Mutating a nanobody against a FeoA-like domain

An arginine on one strand of the target stands out at this site, meeting the starting nanobody with both its charged side chain and its backbone. The target is a ferrous iron transporter FeoA-like domain-containing protein from Thermodesulfobacteriota, possibly just one domain of it. All structures and binding effects here are computed estimates that await experimental confirmation.

Target: MENTHHQHLPPAFPLAMATEGESVRIVSLRQGRKIQEKLLSMGIKVNDKIEVIHRQGKGAILIAKGSNRYAFGGGMALKIEVTREN

Starting nanobody: QVQLVQSGGGLVQAGGSLRLSCAASVRLSSLIVMGWYRQAPGKQRELVADIYTSGRLKYADSGKGRFTISRDNAKNTVYLQMNRLKPEDTAVYYCHAVLLGEISPEAWGQGTQVTVSS

The two are predicted to dock like this:
Amino acid sequence: MENTHHQHLPPAFPLAMATEGESVRIVSLRQGRKIQEKLLSMGIKVNDKIEVIHRQGKGAILIAKGSNRYAFGGGMALKIEVTREN
Amino acid sequence: QVQLVQSGGGLVQAGGSLRLSCAASVRLSSLIVMGWYRQAPGKQRELVADIYTSGRLKYADSGKGRFTISRDNAKNTVYLQMNRLKPEDTAVYYCHAVLLGEISPEAWGQGTQVTVSS
């Protein structure tokens, strides 16, 4: 088997650009401490796996993490960076 | 926060019908999704039906063909019409919604018991 396993993951991209049905992993929360603490208190953190459930309009996005669902507005979704899961 | 008030439910014979209602404290256009989950004793909570702001619908397989979700925007209310009910549909039904906003968690109604006798 000669698929080289390398550490070069796909480039991070904004959650706002993910498509419905896609599973992604959060790699960065480009937010200040107050917002990061709010997200953490809701159970959302770096390295979480999430699924994009629905997109509404230009930027609002509904995601699932396990059995919990959350909406992010377009501004927030632009600042959450993700990578695709295999 | 979104308040969700459920009504409907109760006891019905197998083969019967019930309509569940869920009124939101906000305009439905302020929600990205609204719908129902259900939980039977000893089972995990499962999706029943969702309606998205766009009008798209999603149904779980267990109720597909028998259940219909709809909305009345003027009353800020979503309905679940359940036909040809089976004892397996016995559960607590929870309305749920997610508010559009920069960071919004899911909100839940109080639950209503549906019991289908054979």

Numbering is sequential along each chain, not an antibody scheme. Binder CDR1 and CDR2 cover the target strands around H54, Q56 and L62. CDR3 pairs with the target backbone from R69 to G73, and its I103 packs into a largely greasy patch around target L39, M42, F72 and M76. Mutations always refer to the binder, and each design is compared with the incumbent, the best so far.

The first design, Y52→F with S54→D in CDR2, is favored by the calculation and becomes the incumbent. The ring at 52, minus its hydroxyl, still packs on target H54, though no longer on I53. Where the serine only grazed the target, the aspartate hydrogen-bonds to H54 and packs on Q56. That bond is a plausible source of the gain, but the two mutations cannot be separated.

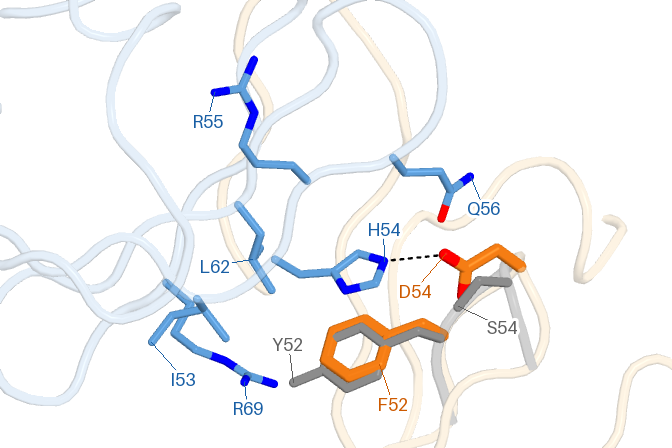
Y52→F and S54→D near target I53, H54 and Q56, with old side chains gray, new ones orange and target residues blue. In every panel, a dashed line is a polar contact in that particular model; the text counts only contacts that most of the models share.

F52→Y with L99→W is strongly disfavored, and no reliable pose emerges. Tyrosine at 52 docked in the starting design, so suspicion falls on the bulky tryptophan in CDR3, where leucine only brushed target A71.

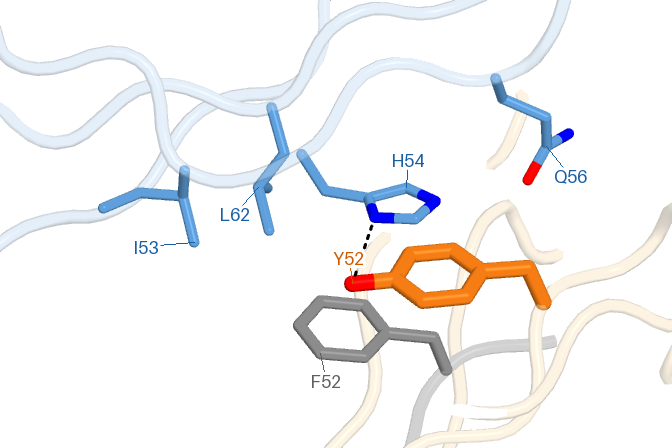
F52→Y beside target I53, H54 and L62.

With D50→E and S104→A, the modelled interaction gets weaker. The longer acid keeps the salt bridge to target R69, but binder Y37 and H96 lose their contacts with that arginine. In CDR3, position 104 loses its backbone hydrogen bond to target A71. Alanine has the same backbone groups as serine, so the loop has probably shifted.

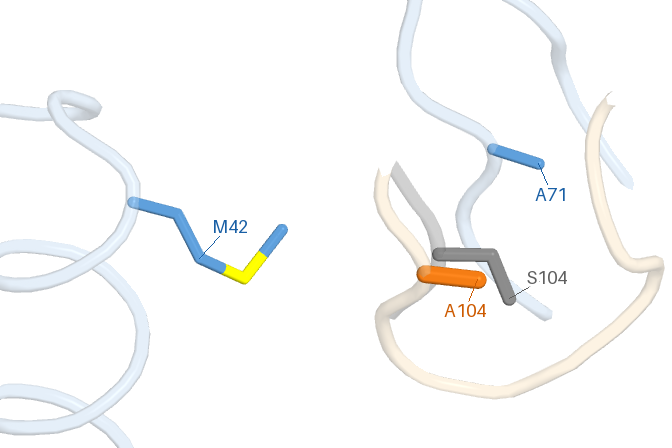
S104→A beside target M42 and A71.

The calculation strongly disfavors F52→W with G101→W and finds no convincing pose. The phenylalanine lay against target H54, and the glycine bonded backbone to backbone with target G73. Either close approach might be crowded by an indole.

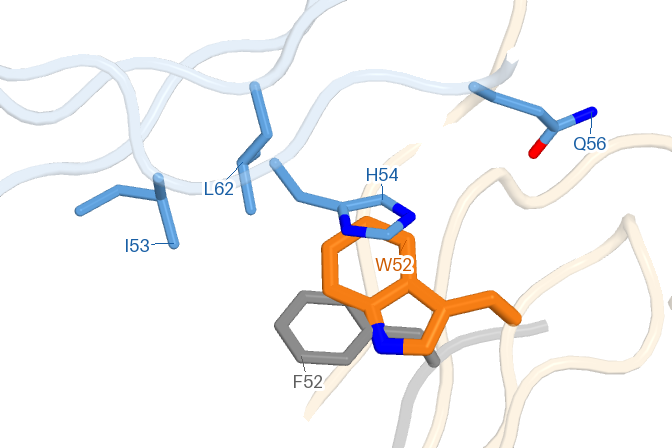
F52→W near target I53, H54 and L62.

T53→G with E106→Q makes the modelled interaction much stronger, and this design takes over as incumbent. The threonine hardly reached target Q56, whereas glycine hydrogen-bonds to it through the backbone, perhaps because CDR2 can now settle closer. Glutamine at 106 gives up a salt bridge to target R69 but keeps the backbone bonding and packing. Binder Y37 also stops packing on R69, and H96 loses its bond to it. The credit cannot be divided, but charge at 106 appears dispensable.

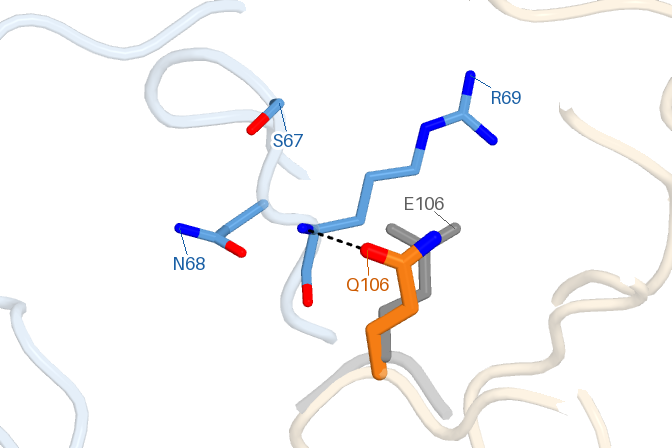
E106→Q beside target S67, N68 and R69.

G101→Y with I103→V is disfavored. The tyrosine merely skims target A60, and the backbone bonds from binder 101 and 102 to target G73 disappear. Valine still packs on target M42, F72 and M76 but no longer on I35 or L39, suggesting it underfills the patch.

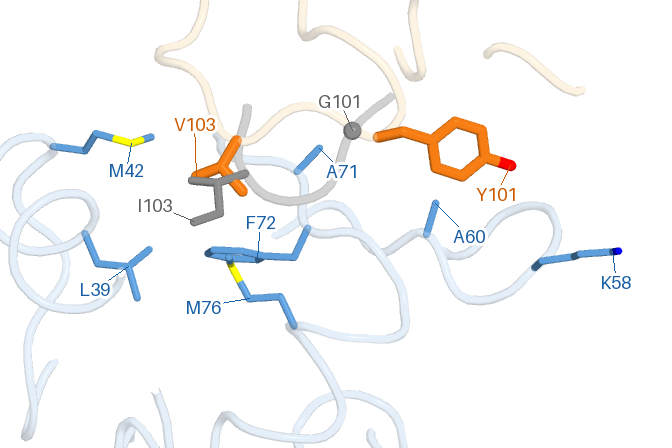
I103→V and G101→Y among target L39, M42, A60, F72 and M76.

The modelled interaction also weakens with F52→L and L99→Y. In the incumbent, F52 spans target I53, H54 and L62, while leucine reaches only H54. Binder I32 slips from target H54, Q56 and A60 toward A71. The tyrosine, like the leucine it replaces, scarcely meets the target.

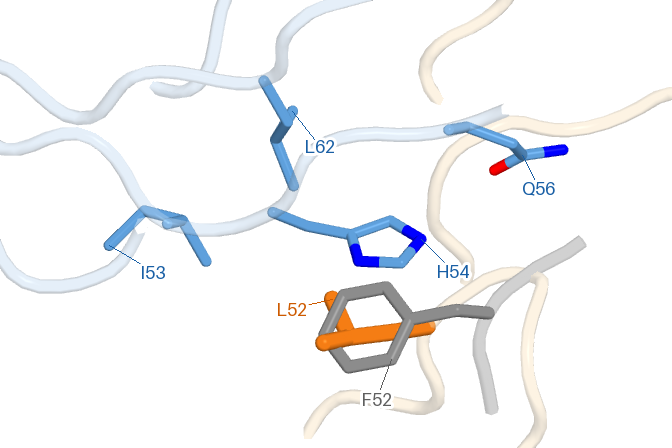
F52→L near target I53, H54 and L62.

D54→H with P105→L leaves the calculation essentially unmoved, so the incumbent stays. The new histidine makes no steady contact, giving up the aspartate's bonds to target H54 and Q56, and leucine packs on target Y70 where proline packed on M42. Either the changes offset each other or those bonds matter less than they appear to.

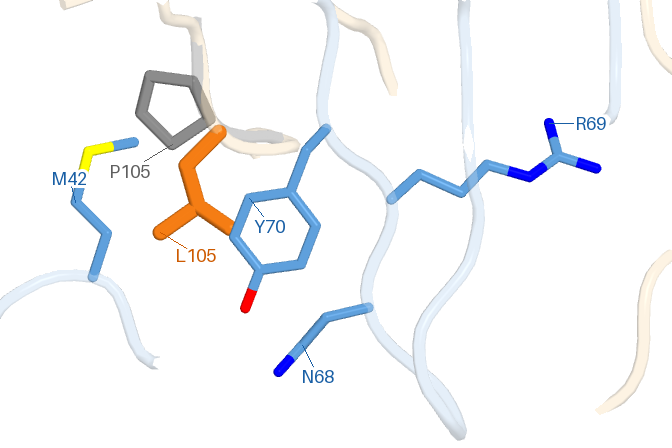
P105→L near target M42 and Y70.

For G101→N with I103→W, the modelled interaction is much weaker. Tryptophan covers most of the isoleucine's patch, missing target I35, and asparagine rests on target G73 without the glycine's backbone bond. Backbone bonds from binder E102 and S104 go too, as though added bulk levers CDR3 off the strand.

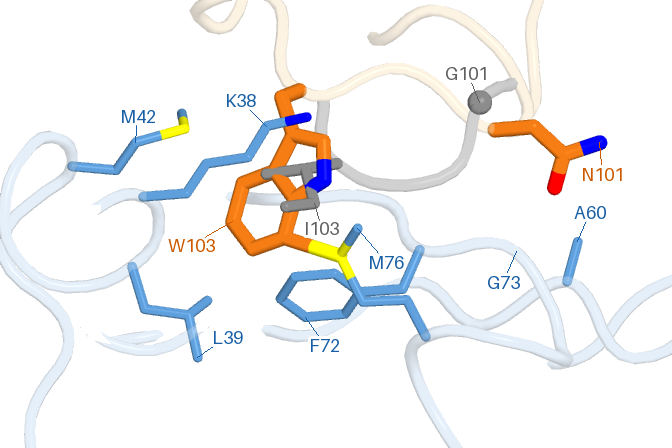
I103→W and G101→N among target L39, M42, F72, G73 and M76.

I32→E with G53→N is heavily disfavored. The CDR1 isoleucine packed across target H54, Q56, A60, I61 and L62. Glutamate hydrogen-bonds to H54 and packs on L62 and A71, but a charge is likely a poor fit for this partly nonpolar surface. Asparagine still bonds to target Q56, while binder D54 loses its backbone bond there.

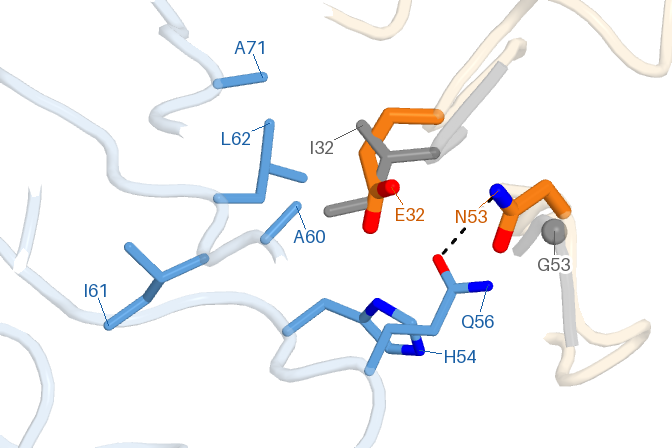
I32→E and G53→N near target H54, Q56 and L62.

F52→Y with R56→K weakens the modelled interaction sharply. Lysine keeps the salt bridge to target E20 but lacks the arginine's hydrogen bonds to target H54 and the R55 backbone, so charge alone seems insufficient. The tyrosine also loses the phenylalanine's contact with target L62 and may share the blame.

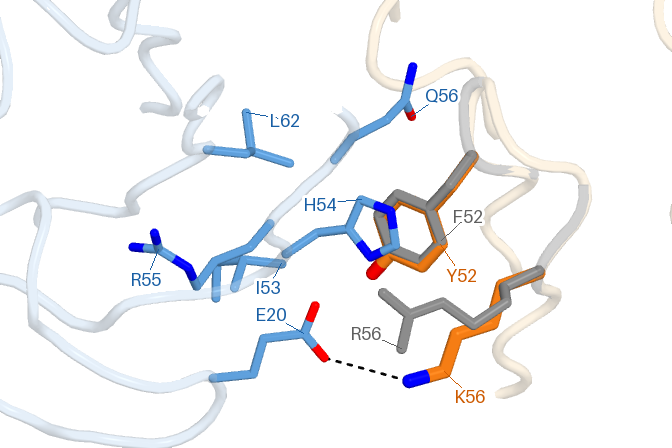
F52→Y and R56→K near target E20, H54, R55 and L62.

The calculation comes down hard against I32→V with I103→R. Valine keeps only target L62 from the isoleucine's footprint, adding A71. Arginine abandons most of the greasy patch, touching target M42 and hydrogen-bonding to S41, as one might expect of a charge avoiding burial. The backbone bonds to target G73 are lost as well.

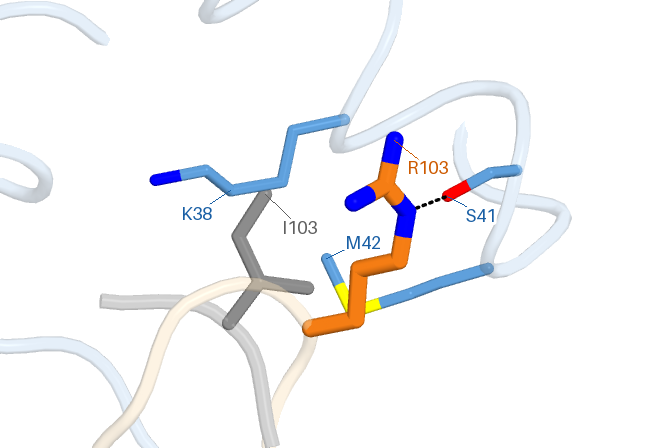
I103→R near target K38, S41 and M42, with the old binder laid onto the new pose.

V33→I in CDR1 with L99→I is disfavored. Position 33 still packs on target L62, position 99 still only grazes A71, and binder I32 loses target I61. Such small differences do not clearly explain the result.

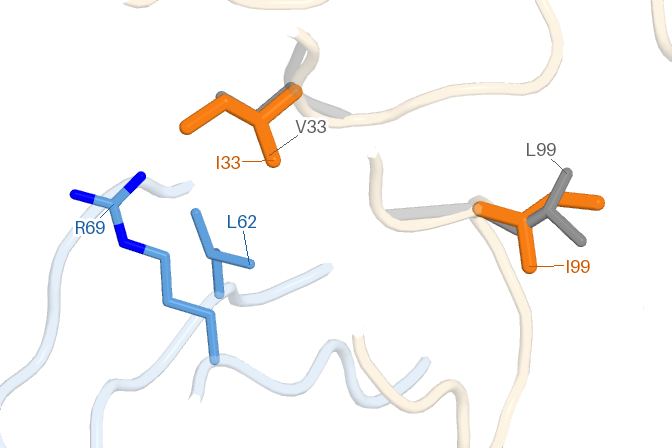
V33→I and L99→I with target L62 and R69.

F52→Q with L99→Y is strongly disfavored and yields no dependable pose. Tyrosine at 99 did dock alongside leucine at 52, which points to the polar glutamine as a poor substitute for a ring against target I53, H54 and L62.

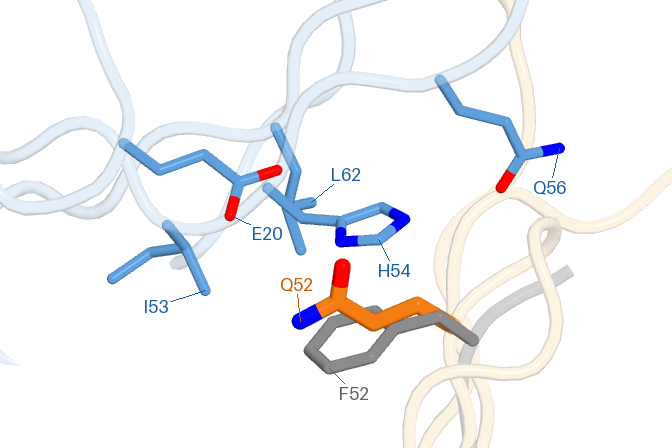
F52→Q near target I53, H54 and L62, with the variant laid onto the earlier design's pose.

With D50→I and G53→K, the modelled interaction is far weaker and the placement uncertain. Isoleucine cannot form the salt bridge to target R69, and lysine adds a long charged side chain where the glycine backbone met target Q56. Either could be responsible.

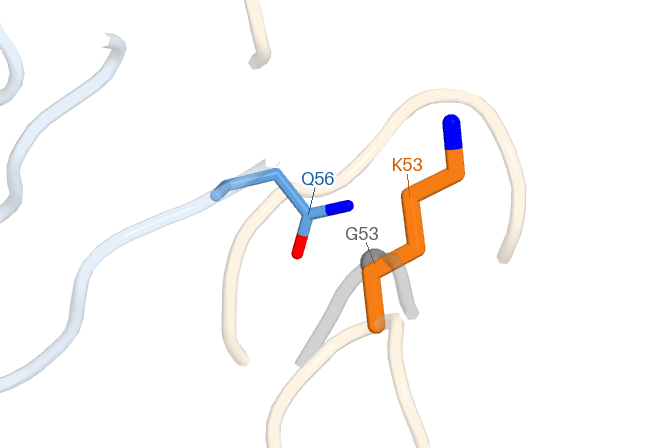
G53→K beside target Q56.

F52→T with P105→I is also strongly disfavored, again without a trustworthy pose. Threonine is probably too short to span target I53, H54 and L62, and isoleucine removes the proline's constraint on CDR3 beside target M42.

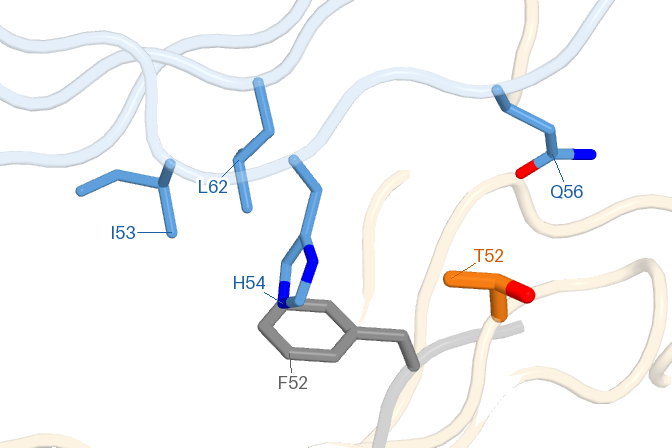
F52→T near target I53, H54 and L62.

I32→S with E102→A brings a large drop in the modelled interaction. Serine only skims the surface that isoleucine covered. Alanine loses the glutamate's contacts with target G73 and M76, including a hydrogen bond to the M76 backbone, and binder G101 lets go of G73. Both CDR1 and CDR3 appear to loosen.

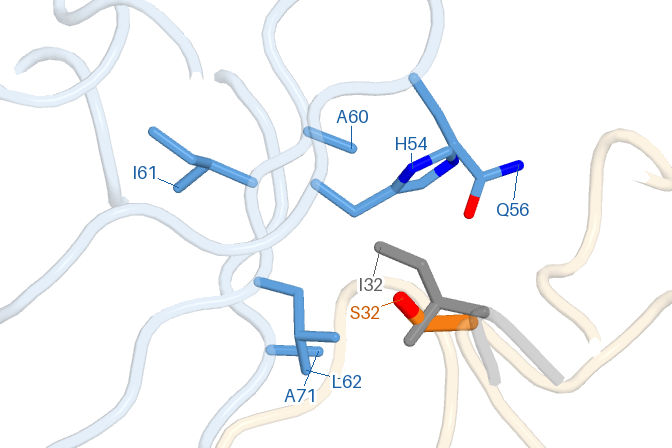
I32→S near target H54, Q56, I61 and L62.

The calculation strongly disfavors D50→Q with F52→H and settles on no clear pose. Glutamine removes the charge that paired with target R69, while histidine puts a smaller, more polar ring where phenylalanine packed on target I53, H54 and L62.

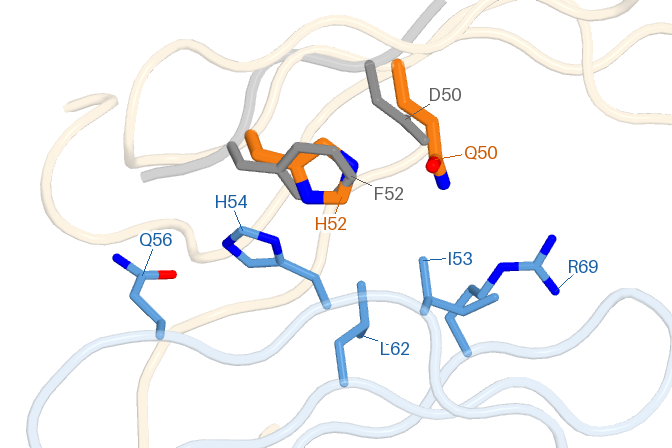
F52→H and D50→Q near target I53, H54, L62 and R69.

R56→Q with I103→L gives a weaker modelled interaction. Glutamine packs on target H54 but loses the E20 salt bridge and the arginine's hydrogen bonds. Leucine holds the greasy patch apart from target I35 and adds a backbone bond to A71, yet binder G101 and E102 lose theirs to target G73.

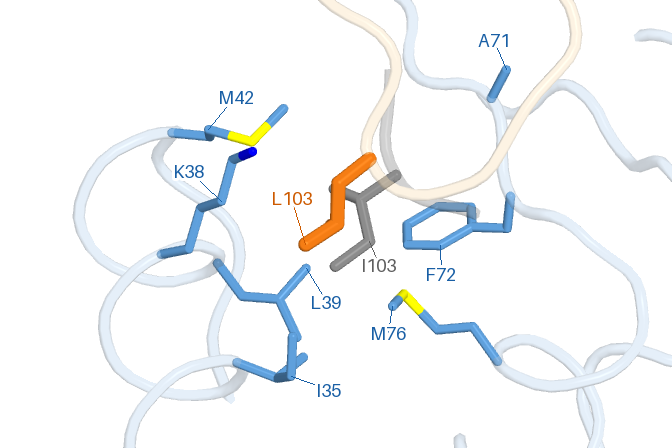
I103→L among target I35, L39, M42, A71, F72 and M76.

The best design overall is therefore the incumbent carrying Y52→F, T53→G, S54→D and E106→Q. It has a confidently modelled interface and is predicted to bind much more strongly than the start.

Its sequence: QVQLVQSGGGLVQAGGSLRLSCAASVRLSSLIVMGWYRQAPGKQRELVADIFGDGRLKYADSGKGRFTISRDNAKNTVYLQMNRLKPEDTAVYYCHAVLLGEISPQAWGQGTQVTVSS

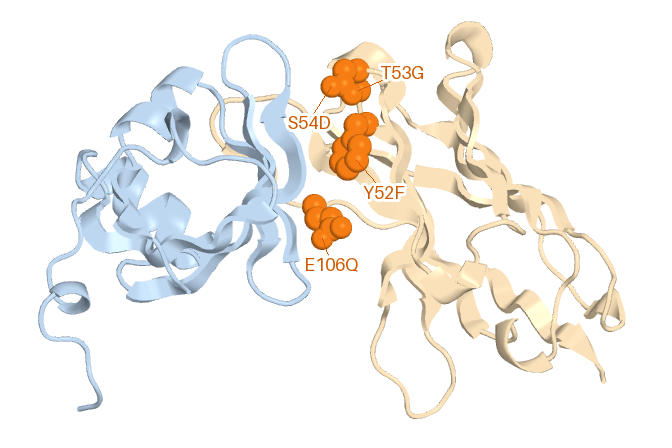
The whole final complex, target pale blue and binder pale orange, with side chains that differ from the start as orange spheres.

Because mutations came in pairs, preferences at single positions remain inferences. The predictions favor nonpolar side chains of well-matched size: binder I32 and F52 over the target strands around H54 and L62, and I103 among target I35, L39, M42, F72 and M76. They favor D50 opposite target R69, R56 reaching target E20 and H54, and glycine at 53 against target Q56. Along CDR3, they favor G101, E102, S104 and a neutral Q106, which preserve backbone pairing with target G73, A71 and R69. Binder positions 54 and 105 look more tolerant. The things to avoid are polar, charged or resized replacements at 32, 52 and 103, loss of the acid at 50, and bulk at 53, 99 or 101, especially any change that pulls CDR3 off the target strand.